# Shaping a Minibinder Against a Histone Acetyltransferase

The target is a histone acetyltransferase from Bacillales: MKPEIIVHQVMPHIKAFQAVSQDTPEIMELLVKTAQWLQQKGSTQWGELLEGKDVHGMAQSVERGDVFVFRTEEGKLAGVVMLVQQPSKWDLDLWMKDDPKAIYLHRLAIDRSEAGLGRDILKWATDGIVFHGKSVIRLDCIANNETLNAFYRSEGFIYQGTSKNGFCMYCKEKK

The starting design is a 65-residue minibinder: MEEAFERFLEAIEEAERLLEDDDDIVVSLEQADGDEDEDYYYFFVSFLDEDGDPVAVLQRRYKKQ

Computed backbone of the complex, before any changes:
């Protein structure tokens, strides 16, 4: 069942949309920026992303309707998030089993010129969009990052456990 | 797939060290579902700054055995 966006204006100058296939190239440009930065710092691990070879994974997610974009009034892509109604293999490996009332939040990214948008997107994912039969948001983060773990707790997420591979799992009630 | 995931975690640790040199960057993992084709596994990670703003999403692929 398709989700319904109920809060369209995420910030005074930014609106939320469900992504369509025409958005995929712009989304990939946003995602590549970080690989370029890491390469400048000496990393050799991300070169294939810079060549655009992983575009198909994002395109499939957009086609499934799992991707949401956040645009300025001029149409500039300011942010992206994936909200998935069925757990991925990653989610199942971490959580051990699905919760039929849960959605899974992944790949939150913003243009760095839009300070504070990431927090507003997280709040929007909780209260600004409705998924039929869904009342819980799940996400995970690396356990040894104290700042990020404290951030999610400050946003009302409740710790649910740590995986063997070192990921903390969080959930929050969703409207 | 387990071996590929372990190598992805190593790449994440490198990225964390490189990003840690920037005082404003806080690094995390938010993994989407994997994808695969005939030849590859694909994995994804999101990184956040101190304000909870995701500053990076990365993906990498690993050739199947």
């Amino acid at each position: 069942m398709k989700p319904e966006i109920i809060v369209h204006q995420v910030m005074p100058h930014i609106k939320a949309f469900q992504a369509v296939s025409q958005d995929t190239p712009e989304i990939m440009e946003l995602l590549v920026k970080t690989a370029q930065w890491l390469q400048q710092k000496g990393s050799t691990q991300w070169g294939e992303l810079l060549e655009g070879k992983d575009v198909h994974g994002m395109a499939q997610s957009v086609e499934r309707g799992d991707v949401f974009v956040f645009r300025t009034e001029e149409g500039k892509l300011a942010g992206v998030v994936m909200l998935v109604q069925q757990p991925s293999k990653w989610d199942l490996d971490l959580w051990m089993k699905d919760d039929p009332k849960a959605i899974y939040l992944h790949r939150l990214a913003i243009d760095r010129s839009e300070a504070g948008l990431g927090r507003d997107i997280l709040k929007w994912a909780t209260d600004g969009i409705v998924f039929h039969g869904k009342s819980v948001i799940r996400l995970d983060c690396i356990a040894n990052n104290e700042t990020l773990n404290a951030f999610y707790r400050s946003e009302g997420f409740i710790y649910q456990g740590t995986s063997k591979n070192g990921f903390c799992m969080y959930c929050k009630e969703k409207k | 797939m387990e071996e590929a995931f372990e190598r992805f975690l190593e790449a994440i640790e490198e990225a964390e060290r490189l990003l840690e040199d920037d005082d404003d960057i806080v690094v995390s993992l938010e993994q989407a579902d994997g994808d695969e084709d005939e030849d590859y596994y694909y994995f994804f990670v999101s990184f956040l700054d101190e304000d909870g703003d995701p500053v990076a999403v990365l993906q990498r692929r690993y050739k199947k055995q």

The binder presents a helix and three strands. Its helix lies against target W37, L38 and W46, its first strand runs past target H106, R107 and I142, and its third strand meets target L31, T34 and A109. All structures and binding outcomes here are computational predictions, not measurements.

Each variant is made from, and compared with, the incumbent, the best design so far. Substitutions always refer to the binder.

## Variant 1: L29P, Q31F, D35G, P54F

With L29P, Q31F, D35G and P54F, the modelled complex seems about as tightly bound, so the incumbent stays. In a shifted pose, binder F31 trades glutamine's contacts with target W90 and H106 for L105, L108, Y152 and a backbone hydrogen bond with D140. Binder P29 adds target A143, while F54 gains T34 but loses proline's backbone bond with I110. Gains and losses may cancel.

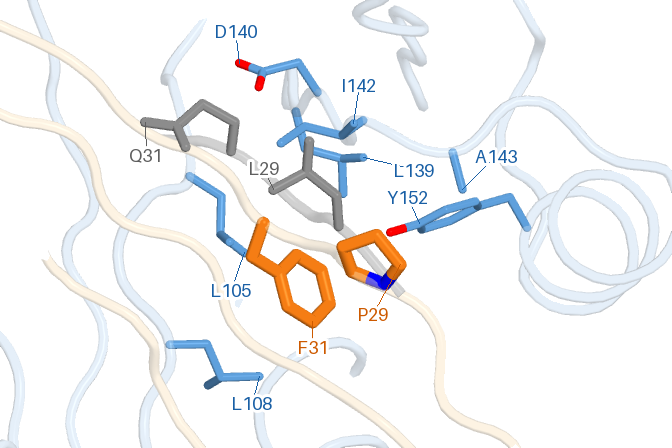
Q31F and L29P near target L108, I142 and Y152, with the old binder laid onto the new pose, old side chains gray, new ones orange and target residues blue. These views use one predicted model apiece and draw its polar contacts as dashes; the text counts only contacts that most of the models share.

## Variant 2: F8L, D53L, L58M, R60Y

Per the model, combining F8L, D53L, L58M and R60Y probably impairs recognition of the target. No reliable placement emerges. Leucine cannot reproduce binder D53's side-chain hydrogen bonds to the backbone of target G116 and G118, and the other three substitutions all alter neighbors of target W46. Any could be responsible.

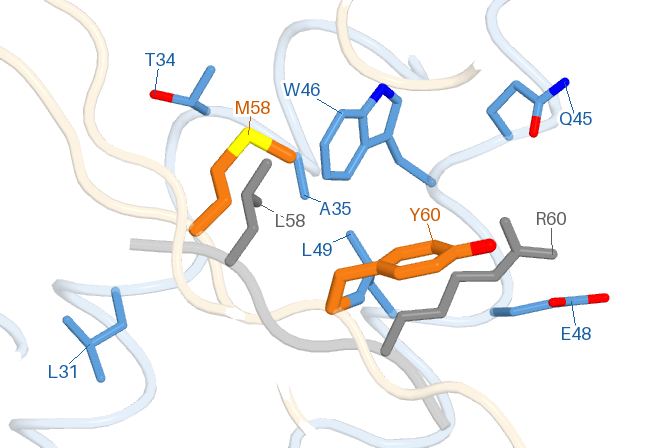
L58M and R60Y near target T34, Q45 and W46.

## Variant 3: M1R, Q31F, D35G, R61F

According to the structural model, M1R, Q31F, D35G and R61F together decrease binding, leaving the pose uncertain. Q31F and D35G also appear in variant 1, which casts some suspicion on the others. R61F removes the salt bridge partner of target E48, and M1R puts a positive charge where methionine touches target K89.

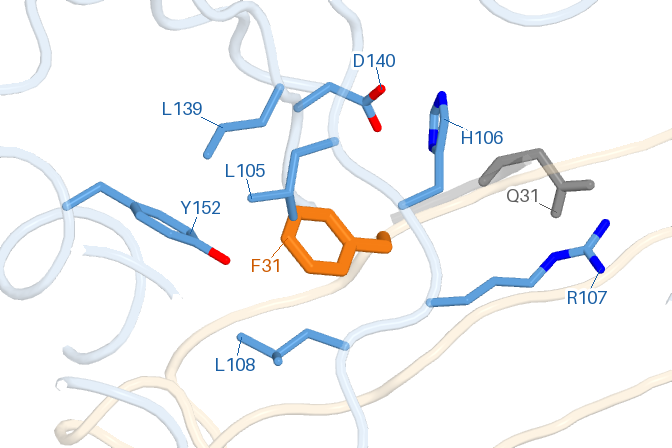
Q31F near target H106, R107 and Y152, with the variant laid onto the earlier pose.

## Variant 4: E30W, Q31Y, D35H, L58I

If E30W, Q31Y, D35H and L58I are tested together, they are expected to come out behind the incumbent. The model cannot settle on a binding arrangement. Adjacent aromatics may crowd the first strand, or isoleucine may fit poorly where binder L58 meets target L38 and W46.

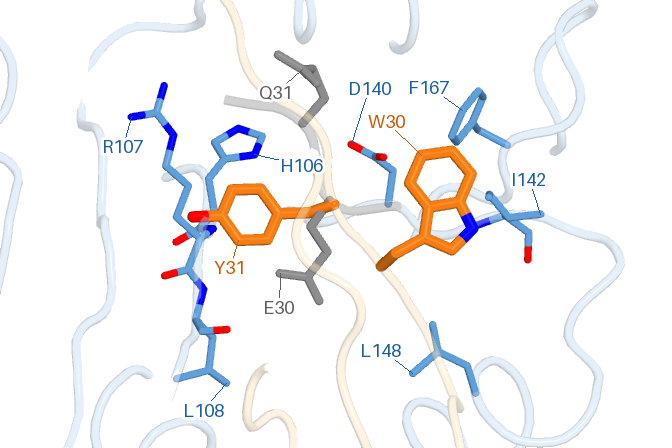
Q31Y and E30W near target H106, I142 and F167, with the variant laid onto the earlier pose.

## Variant 5: A32R, V55F, V57I, L58D

With A32R, V55F, V57I and L58D, the predicted complex seems more loosely bound and has no dependable geometry. L58D brings charge to a largely nonpolar patch around target L38 and W46, while A32R introduces arginine beside target R107. Both are plausible liabilities, but neither is isolated.

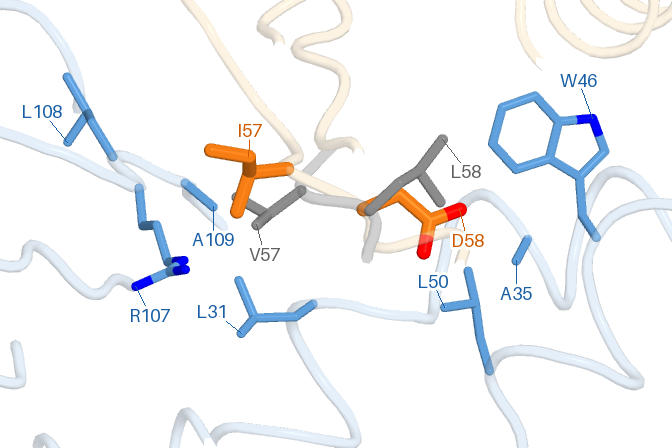
V57I and L58D near target L31, W46 and A109.

## Variant 6: V57M

Per the model, V57M probably enhances recognition greatly, and this variant becomes the incumbent. Methionine in the third strand keeps valine's contacts with target L31 and A109 and also reaches R107, while its backbone hydrogen-bonds to target T34. Nearby, binder F44 gains target G57 and M58. A longer, flexible side chain appears to fill this space better.

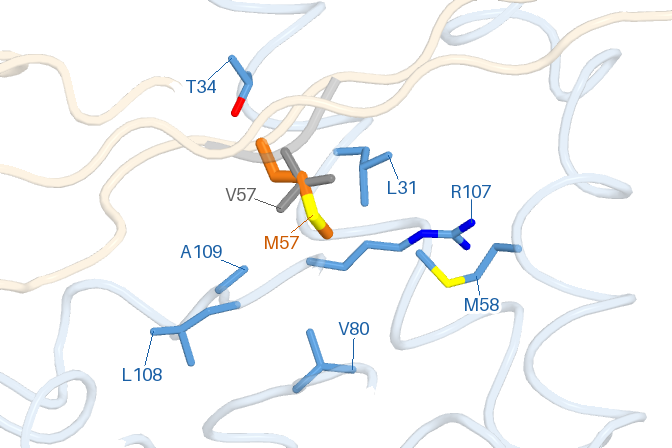
V57M near target L31, R107 and A109.

## Variant 7: L19R, S28A, L29G, E30Y

According to the structural model, L19R, S28A, L29G and E30Y together increase binding greatly, and all four join M57 in the new incumbent. Binder Y30 retains the backbone bond with target I142 and adds contact with F167, a natural partner for an aromatic ring. The backbones of binder V27 and A28 now bond to target N144.

There are apparent costs: G29 gives up leucine's packing against target C141 and L148, and R19 keeps target W37 but loses L38 and approaches the like-charged R112. The gain belongs to the set as a whole.

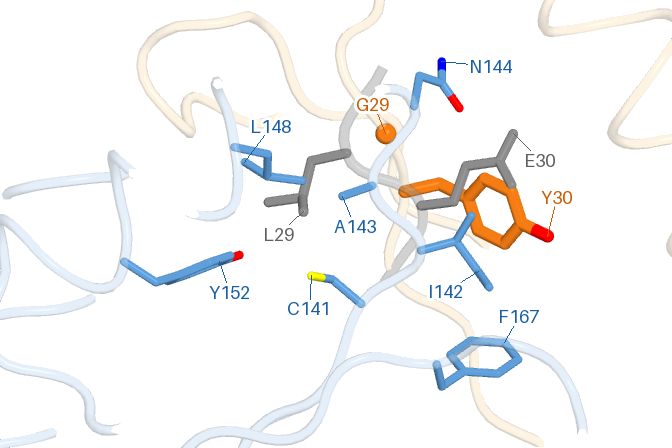
E30Y and L29G near target I142, N144 and F167.

## Variant 8: D35S

If D35S is tested, it is predicted to fall far behind the incumbent. Binder D35, peripheral in the starting design, now forms salt bridges with target R64 and R107 and a hydrogen bond to Q60. Short, neutral serine loses these. The charge probably matters once the interactions have formed, which would explain why variant 1 tolerates glycine.

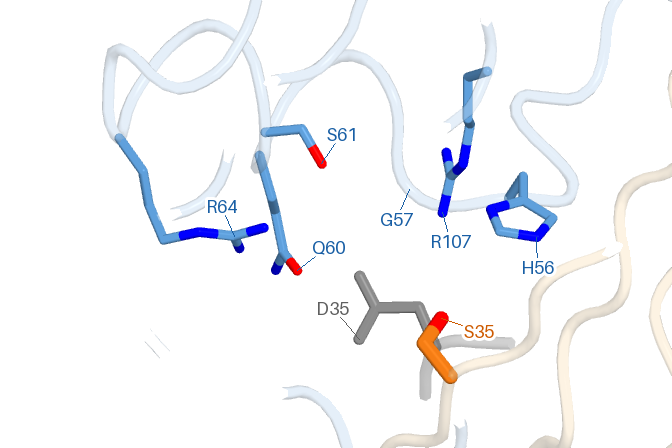
D35S near target Q60, R64 and R107.

## Variant 9: Q31E

With Q31E, the modelled complex seems much more loosely bound. In the incumbent, binder Q31 hydrogen-bonds to target Y152 and the backbone of D140. Glutamate instead contacts target H106 and the backbone of R107. Though similar in shape, it is charged and lacks the amide's hydrogen-bond donor, so it may suit a site that takes neutral phenylalanine in variant 1 less well.

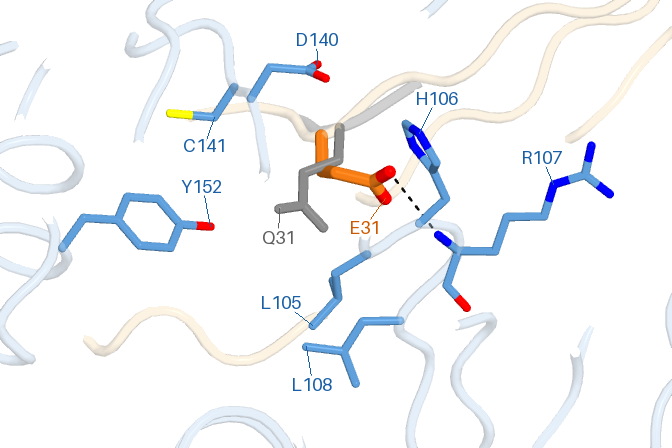
Q31E near target R107, D140 and Y152.

## Variant 10: Y30V

Per the model, Y30V probably impairs recognition severely. Valine loses tyrosine's contact with target F167 and the backbone bond with I142, which it only grazes. The ring may help hold the first strand where its backbone can pair with the target.

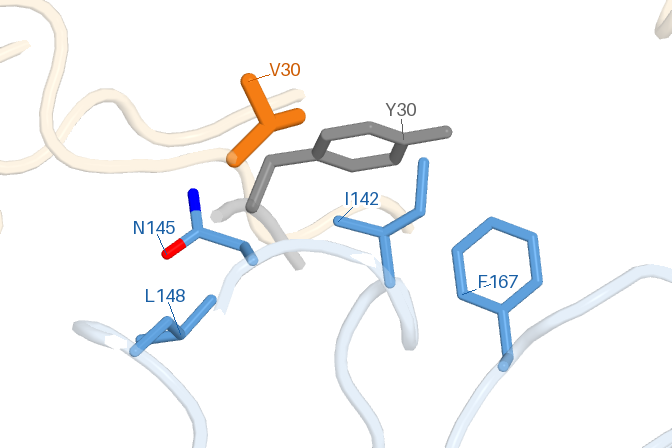
Y30V near target I142 and F167.

## Variant 11: A28R, Y30I, Y42K, F43M

According to the structural model, A28R, Y30I, Y42K and F43M together decrease binding sharply, and no trustworthy pose remains. Losing the ring at binder position 30 echoes variant 10. However, A28R also adds bulk beside target N144, and Y42K replaces a ring lying against target D54, H56 and G57.

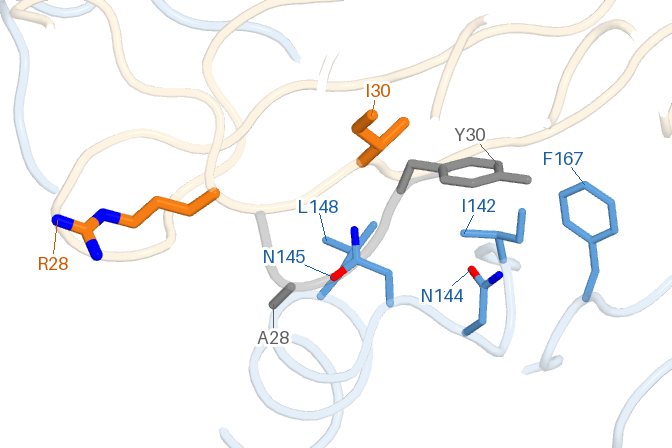
Y30I and A28R near target I142, N144 and F167.

## Variant 12: F5M, A11N, E14V, E50L

If F5M, A11N, E14V and E50L are tested together, they are expected to trail the incumbent by a wide margin. Binder M5 keeps target W90 but exchanges F167 for N165, N11 scarcely reaches target W46, and V14 loses the hydrogen bond to target S43. Binder L50 still meets target T147. With binder A15 and L18 also leaving target L38, the helix seems less well seated.

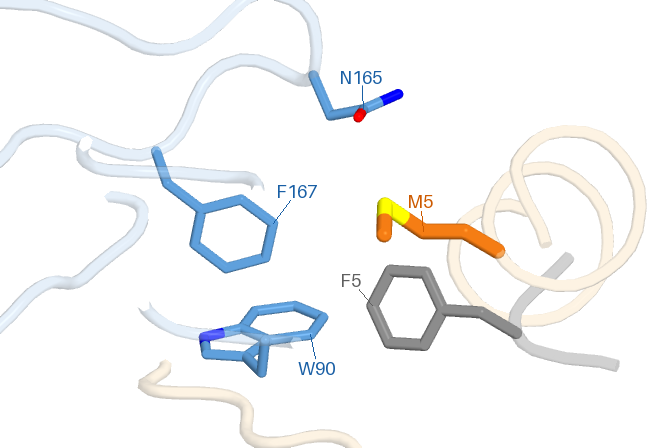
F5M near target W90, N165 and F167.

## Variant 13: A28N

With A28N, the predicted complex seems far more loosely bound. The pose moves, and the backbone at binder position 28 bonds to target T147 instead of N144. Binder V27 and Y30 lose their backbone bonds to target N144 and I142. The larger side chain may disturb this close pairing.

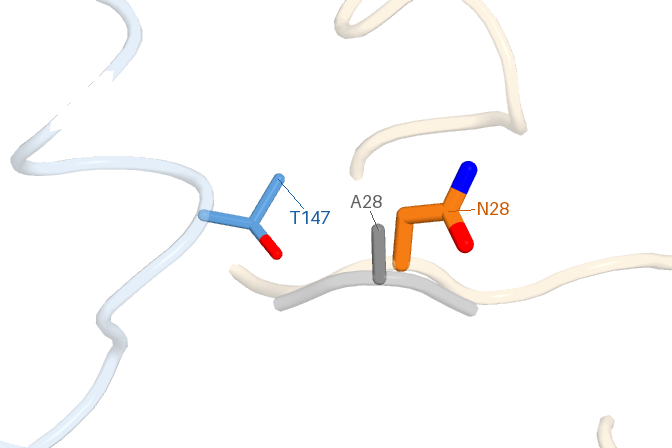
A28N near target T147, with the old binder laid onto the new pose.

## Variant 14: R19K

Per the model, R19K probably weakens recognition greatly, leaving the binder without a credible placement. Lysine keeps the positive charge but lacks arginine's flat guanidinium group, which might suit target W37. Yet leucine also contacts W37 in earlier designs, and the contacts do not explain so large an effect.

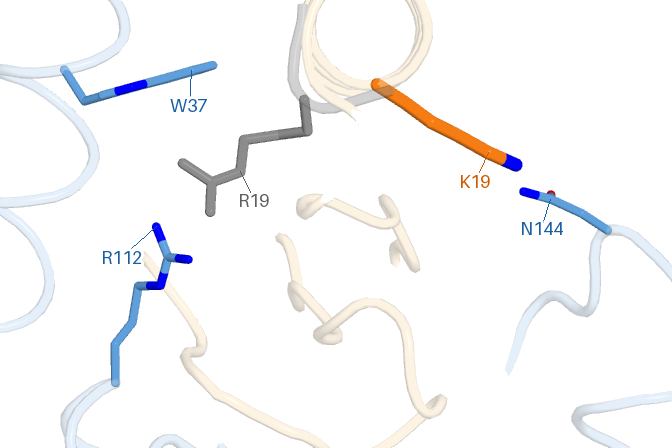
R19K near target W37 and R112, with the variant laid onto the earlier pose.

## Variant 15: M57I

According to the structural model, M57I decreases binding substantially. Like the original valine, isoleucine touches target L31 and A109 but misses R107. Binder D35 also loses its hydrogen bond to target Q60. Both side chains branch close to the backbone, suggesting that methionine's reach matters beyond its hydrophobicity.

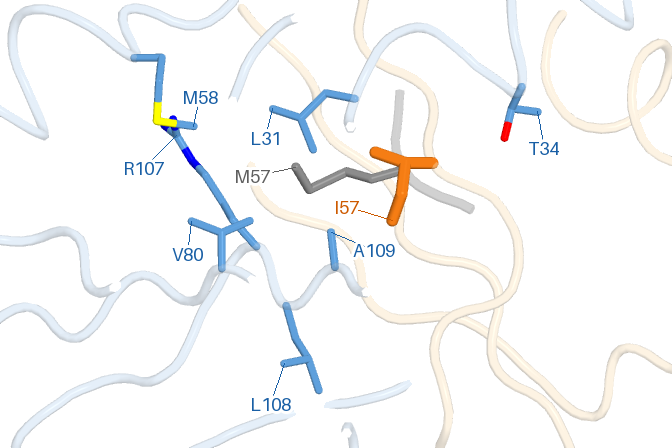
M57I near target L31, R107 and A109.

## Variant 16: R19K, Y30P, D37E, E50T

If R19K, Y30P, D37E and E50T are tested together, they are predicted to finish far behind the incumbent. The pose is unresolved, as with R19K alone. Proline also removes the ring that meets target F167 and the backbone NH available for pairing with I142. The effects of D37E and E50T, beside target H56 and T147, cannot be separated.

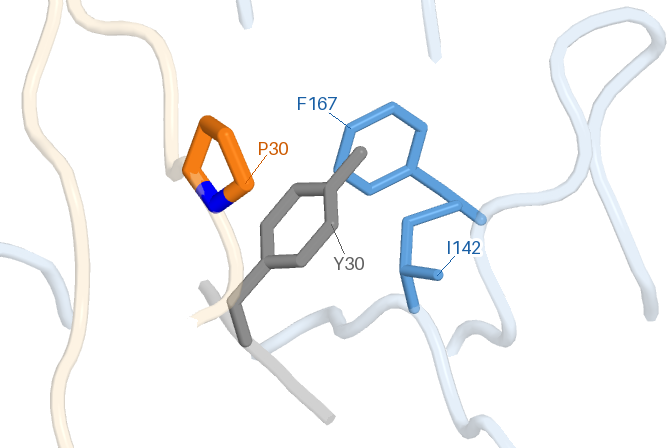
Y30P near target I142 and F167, with the variant laid onto the earlier pose.

## The resulting design

The best design is variant 7, carrying L19R, S28A, L29G, E30Y and V57M: MEEAFERFLEAIEEAERLREDDDDIVVAGYQADGDEDEDYYYFFVSFLDEDGDPVAMLQRRYKKQ

It is predicted to bind far better than the start, with a confidently modelled interface.

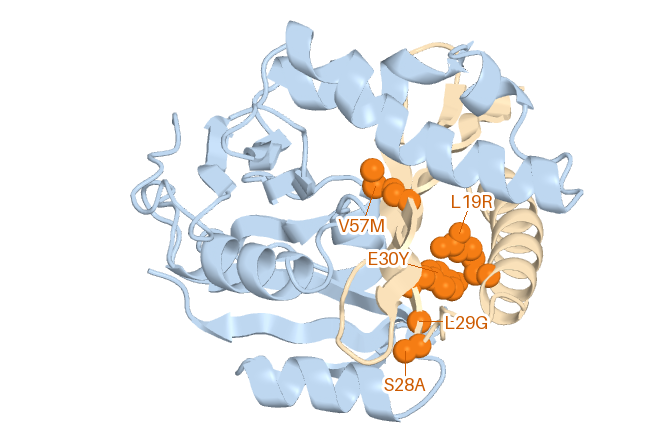
The final complex, with the target pale blue, the binder pale orange and side chains that differ from the start as orange spheres.

## What the target wants

The predictions favor a first strand whose backbone pairs with target I142 and N144. Along it, they prefer small alanine at binder position 28, tyrosine at 30 reaching target F167, neutral glutamine at 31 for target D140 and Y152, and aspartate at 35 for target R64 and R107. At binder position 57 they favor long, unbranched methionine, and at 19 arginine over lysine, for unclear reasons.

The modelled interface also rests on nonpolar binder F5, F8, L18 and L58, against target W90, W46 and L38, and on the polar contacts of binder E14, D53, R60 and R61. None of these is varied alone, so their individual importance remains uncertain.

The predictions argue against enlarging binder position 28, removing the ring at 30, placing negative charge at 31, neutralizing 35 or putting a β-branched residue at 57. Even conservative substitutions can carry a large predicted cost at this interface.